# Reshaping a nanobody against a bacterial acyl-carrier protein

The target is a putative acyl-carrier protein from bacteria. Its site combines a largely hydrophobic helical surface with a neighboring acidic loop.

Target sequence: MSQRFRPAVREFIAENFLFRADAEIADDQSLLESGVMDSTGVLELIAFLETSYGISIEDEEIIPQNLDSVDAMTNYLARKLPVAA

Starting nanobody: EVQLVESGGGLVQPGGSLRLSCAASGFTFSIFLMSWVRQAPGKGLEWIGRINFKGRTKYNPSLKSLVTISRDNSKNTLYLQMNSLRAEDTATYYCARQDVLTLFLGGSGIDALDYWGQGTTVTVSS

Folding the sequences together gives this model.
Amino acid sequence: MSQRFRPAVREFIAENFLFRADAEIADDQSLLESGVMDSTGVLELIAFLETSYGISIEDEEIIPQNLDSVDAMTNYLARKLPVAA
Amino acid sequence: EVQLVESGGGLVQPGGSLRLSCAASGFTFSIFLMSWVRQAPGKGLEWIGRINFKGRTKYNPSLKSLVTISRDNSKNTLYLQMNSLRAEDTATYYCARQDVLTLFLGGSGIDALDYWGQGTTVTVSS
């Protein structure tokens, strides 16, 4: 379930892309189309996900389907960190 | 000003080895992906491989056993080690830069490279 990840992902986006802890973004809102994603933003997003969740993100995984929204990131994290069987 | 300057090219005998360098300046080297690309005389560009900002490499499968890409972020330098060289490896070798955002935008291969060096020529001949 993606609820494991949504609070932290929303907070990161609010603080690092919107520069306000109380900022809101729709979970399906594209970071690219919103104009908030740039080169530094991609790097910070990768560092956040790798550090917070202990994962390694391959270059081929740095794509909008995985990273361009709260929804994308939470689904990506669920694939990388399945609930232990 | 972004600058990439390759060096280390020259004449080498078949079976020999050569290490090329690419000195980078004018940008934060450590956060960019870097690629090596070559062009044999009269041929198109051939992507050799890439090293990302974390030091992980990907290679053209046809060249994977012959090349090693590395970087030294403290010296702002990209390297290409080539071994067991053959006449078909004669080419001009370019280093080129790739912004991580281009991965995100779907850019791939040579089209994702925004700044290129002038090239250094490697000739493999007896």

Every structure and outcome here comes from prediction, with nothing measured. Residues are numbered sequentially along each chain, not by an antibody scheme.

Initially, the binder's CDR2 pairs with target Glu50, Glu58 and Asp59, while CDR3 covers target Leu32, Val42, Leu43, Ile62 and their neighbors. Each variant is built on, and compared with, the best design so far: the parent.

## The acidic loop and the helix beside it

R50L + D99E ranks lower than the parent. Binder Arg50 gives up its salt bridge to target Asp59, and binder Asp99 its hydrogen bond to target Ser39. The replacements only graze those partners, so either loss could matter.

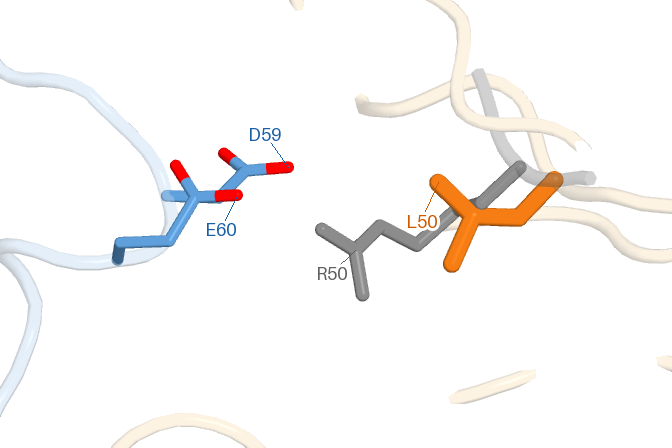
R50L beside target Asp59 and Glu60, with the old side chain gray, the new one orange and target residues blue. Here and below, any dashes link polar atoms that lie close in one sampled model; a bond that most other predictions lack is treated as absent in the text.

I31M + F53W ranks higher and becomes the parent. Binder Met31 rests against target Leu43 as isoleucine did, while Trp53 extends from Leu43 to target Ile46 and Ile62. The larger ring may cover this hydrophobic surface better, though the two changes are not tested separately.

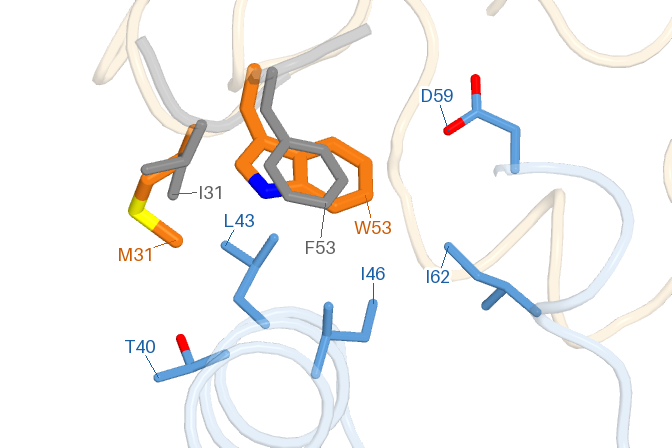
I31M + F53W near target Leu43, Ile46 and Ile62.

With V100I + L103R, predicted binding is much weaker. Binder Ile100 adds a contact with target Ile62, but Arg103 loses leucine's contact with that residue and forms no salt bridge to target Asp59. Placing a charge against this hydrophobic edge is the likelier cost.

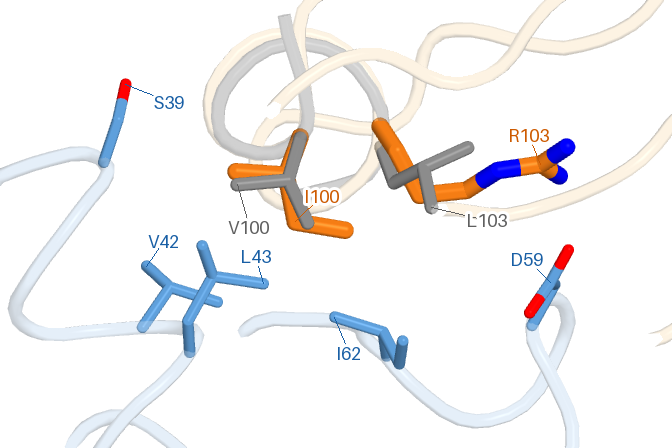
V100I + L103R near target Val42, Asp59 and Ile62.

W53Y + R56W is expected to hurt. Binder Tyr53 keeps target Leu43 but no longer reaches Ile46 or Ile62. Binder Trp56 merely leans on target Glu58, where arginine supplied both a salt bridge and a hydrogen bond to target Ser56.

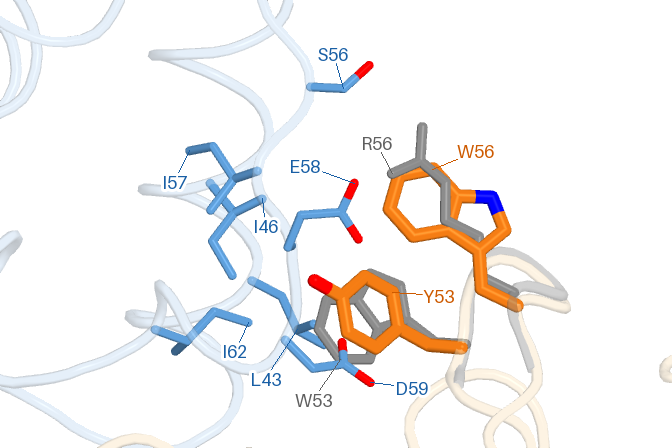
W53Y + R56W near target Leu43, Ile46, Ser56 and Glu58.

## CDR3 and the hydrophobic patch

Q98I + F104L + I110L ranks about level with the parent, which stays. Binder Leu104 trades target Leu32 and Asp68 for Met37 and Val42 while keeping Ile62, Ile63, Pro64 and Leu67, suggesting that an aromatic ring is optional here. Binder positions 98 and 110 make no lasting target contact before or after.

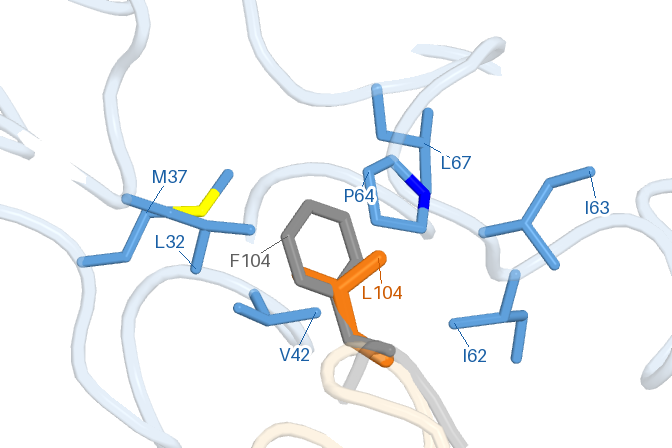
F104L among target Met37, Val42, Ile62 and Pro64.

L101R + L103Y is expected to be a much weaker binder. Binder position 101 shifts from target Asp38 to Leu32 and Ser39, leaving its new charge without a salt bridge. Binder Tyr103 keeps target Ile62 and hydrogen-bonds to the Asp59 backbone, while binder Lys58 loses its pairing with target Glu60. Partly burying polar groups may cost more than the new bond returns.

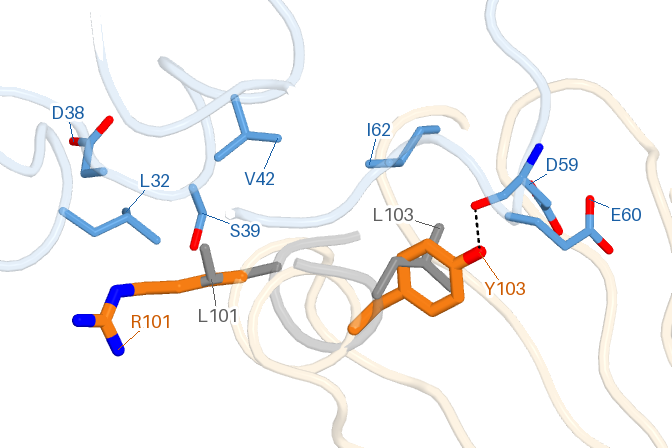
L101R + L103Y near target Leu32, Ser39, Asp59 and Ile62.

V100I + F104I ranks lower. Binder Ile100 touches the same residues as valine, but Ile104 loses target Leu67 and Asp68, and binder Leu105 slips off target Leu32. Isoleucine branches close to the backbone and may fit position 104 less well than leucine or phenylalanine.

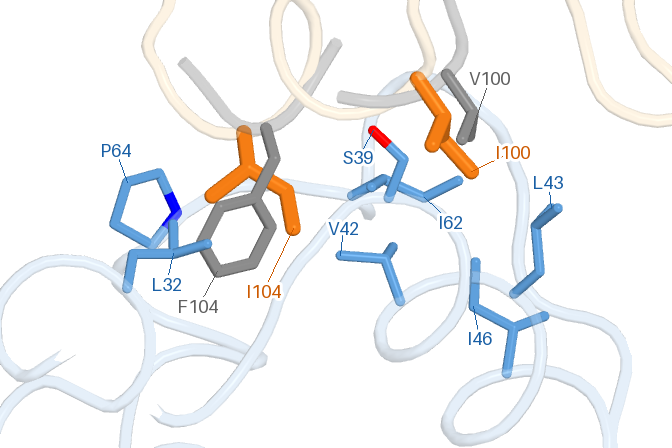
V100I + F104I near target Leu32, Val42, Ile62 and Pro64.

L103E + F104S is predicted to be very harmful. The binder cannot be placed reliably, so its new contacts are unknown. The changes remove two hydrophobic side chains from target Ile62 and put an acid at a position that faced target Asp59, both plausible causes.

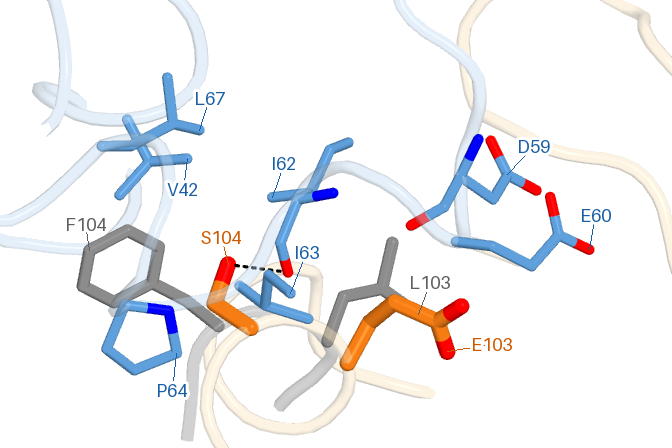
L103E + F104S, shown with target Asp59, Ile62 and Pro64.

L33Q + V100Y + L101N ranks far lower, again without a trustworthy model of the complex. In the parent, binder Leu33 grazes target Asp59, Val100 sits against target Ser39, Val42 and Leu43, and Leu101 meets target Asp38. Tyrosine may be too bulky, and the two amides sacrifice hydrophobic surface.

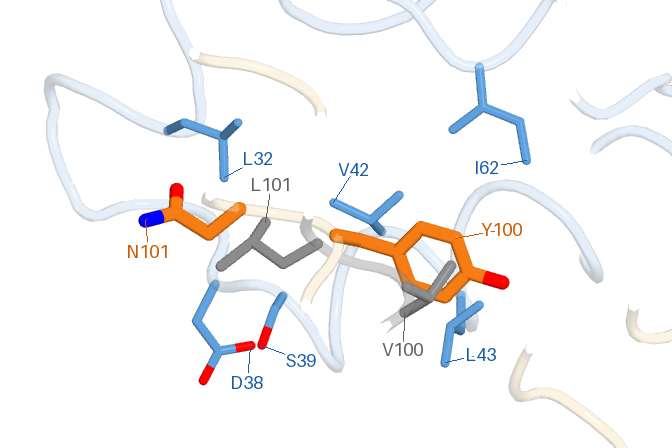
V100Y + L101N, shown with target Asp38, Ser39, Val42 and Leu43.

For R50Y + L101W, predicted binding is weaker. Binder Trp101 spreads beyond target Asp38 onto Leu32, Met37 and Val42, while binder Tyr50 replaces the salt bridge to target Asp59 with a hydrogen bond and packing. As with R50L, losing the charge pair may be the problem, and broader contact elsewhere does not rescue the variant.

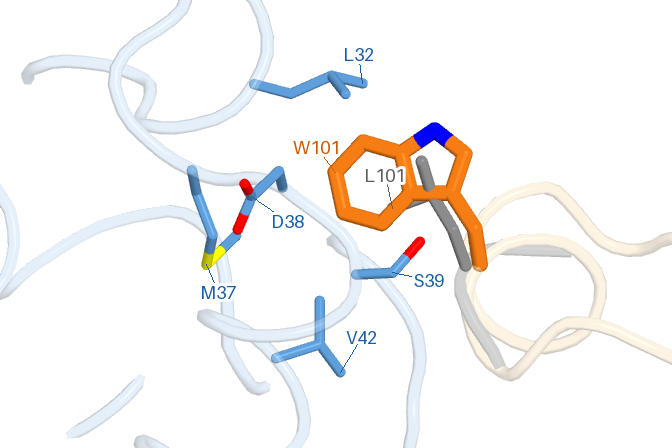
L101W near target Leu32, Met37, Asp38 and Val42.

L103F + F104L + S108D is expected to be a stronger binder, and all three changes carry forward. Binder Phe103 keeps target Asp59 and Ile62, Leu104 gains target Val42 while releasing Leu67 and Asp68, and position 108 still has no stable partner. Moving the ring one position along may improve the fit, but the contacts do not clearly explain the gain.

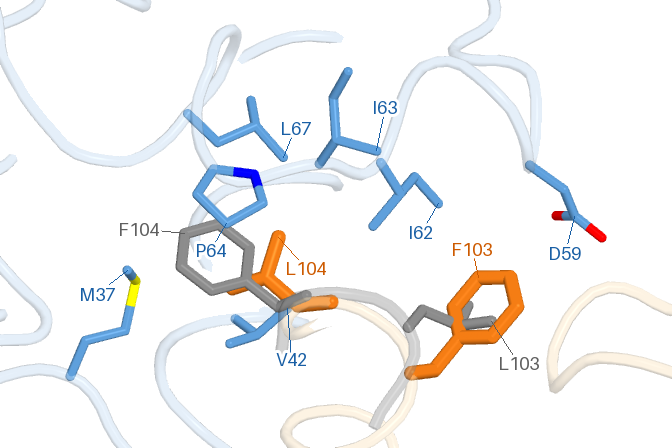
L103F + F104L near target Val42, Asp59, Ile62 and Pro64.

## Around target Asp59

N52S + R56S + V100L ranks lower than this new parent. The shorter binder Ser52 loses asparagine's hydrogen bond to target Asp59. Binder Ser56 bonds to that aspartate instead, but forfeits arginine's links to target Ser56 and Glu58. Binder Leu100 also loses target Ser39, so the cost may be shared.

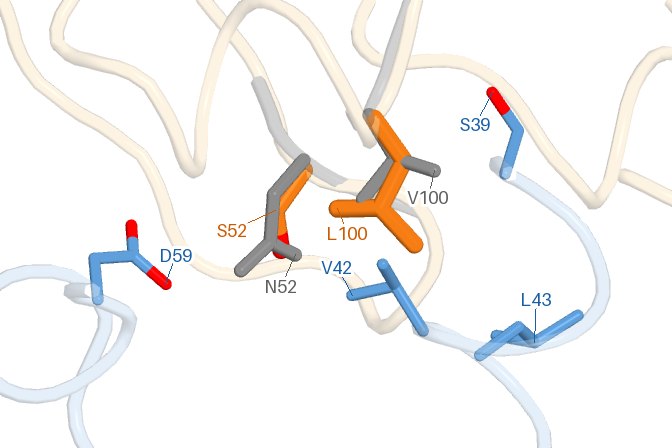
N52S + V100L near target Ser39, Val42, Leu43 and Asp59.

K58R + F103V is predicted to be harmful. Binder position 58, unengaged in the parent, gains a salt bridge to target Glu60, while Val103 keeps target Ile62 but loses Asp59. Shrinking the hydrophobic side chain seems to outweigh the added charge pair.

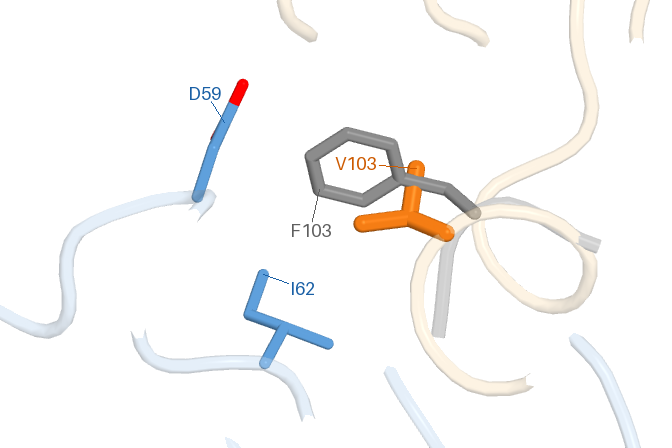
F103V beside target Asp59 and Ile62.

## The helical face from target Ser39 to Glu50

Q98I + V100I is expected to help and becomes the parent. Binder Ile100 keeps valine's contacts and also reaches target Ile46 and Ile62. Nearby, binder Phe32 meets target Leu43, which binder Trp53 leaves as it gains a hydrogen bond to target Glu50. The extra carbon at position 100 may fill a gap. However, V100I also appears in two lower-ranking variants, so its company seems to matter, and binder Ile98 could act indirectly despite having no lasting target contact.

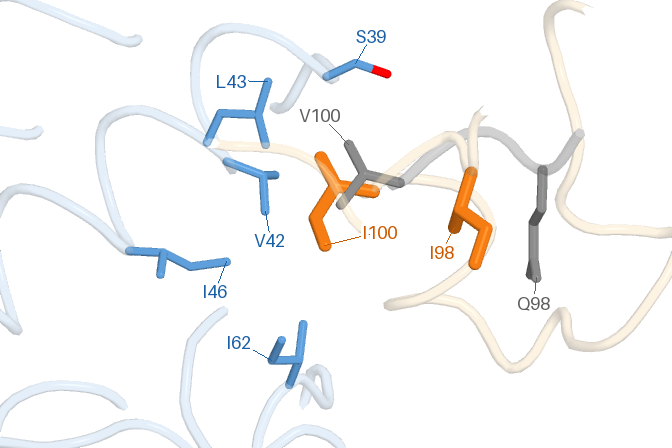
Q98I + V100I with target Val42, Leu43, Ile46 and Ile62.

With K54I + I100Q, predicted binding is much weaker, and no reliable pose emerges. In the parent, binder Lys54 pairs with target Glu50 and hydrogen-bonds to target Ser56 and the Ile57 backbone, none of which an isoleucine side chain can do. Binder Gln100 would also bring a polar amide into mostly hydrophobic surroundings.

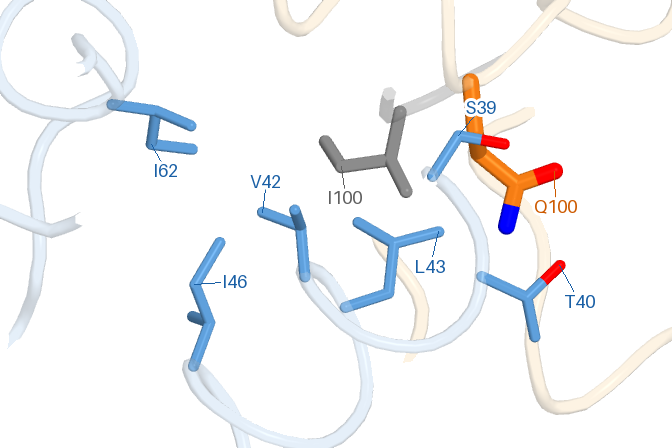
I100Q, shown with target Val42, Leu43, Ile46 and Ile62.

L33K + W53H is predicted to be harmless but no better, so the parent stays. Binder Lys33 turns a glancing contact with target Asp59 into a salt bridge. Binder His53 keeps the hydrogen bond to target Glu50 but loses the packing against Ile46 and Ile62. The effects may cancel, or both may be small.

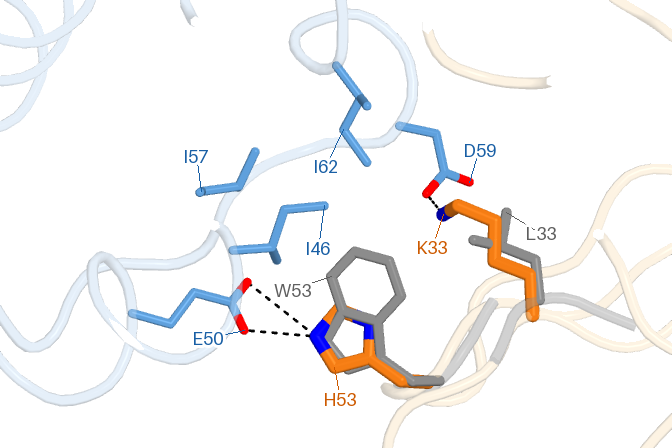
L33K + W53H near target Ile46, Glu50, Asp59 and Ile62.

## The interface as a whole

The best design carries I31M + F53W + Q98I + V100I + L103F + F104L + S108D. It ranks far higher than the start, and its interface is predicted with confidence.

Final nanobody: EVQLVESGGGLVQPGGSLRLSCAASGFTFSMFLMSWVRQAPGKGLEWIGRINWKGRTKYNPSLKSLVTISRDNSKNTLYLQMNSLRAEDTATYYCARIDILTFLLGGDGIDALDYWGQGTTVTVSS

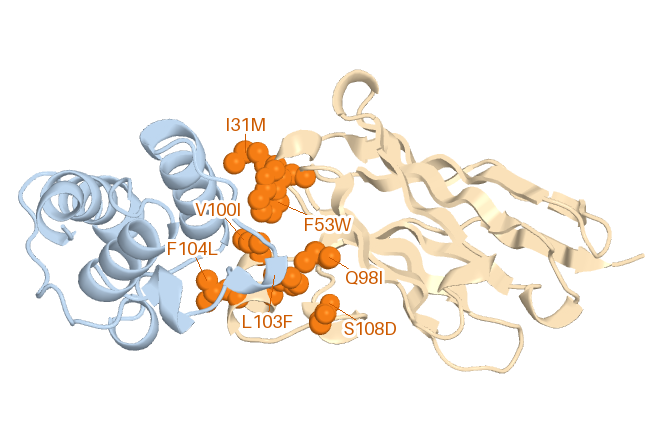
The final complex, with the target pale blue, the binder pale orange and side chains that differ from the start as orange spheres.

The predictions favor a hydrophobic CDR3 centered on target Ile62. Binder Ile100 lies against the helix, Phe103 covers target Asp59 and Ile62, and Leu104 reaches target Met37, Pro64 and Leu67, flanked by binder Leu101 and Leu105. At binder position 53, they favor a ring that can pack on the helix or hydrogen-bond to target Glu50, as tryptophan does.

Around that core, they favor keeping the polar pairs: binder Arg50 and Asn52 with target Asp59, binder Lys54 with target Glu50, binder Arg56 with target Glu58, and binder Asp99 with target Ser39. Because the changes come in groups, each preference is an inference. The patterns to avoid are removing those CDR2 charges, putting charged or polar side chains at binder positions 100, 101, 103 or 104, and using valine at 103 or isoleucine at 104.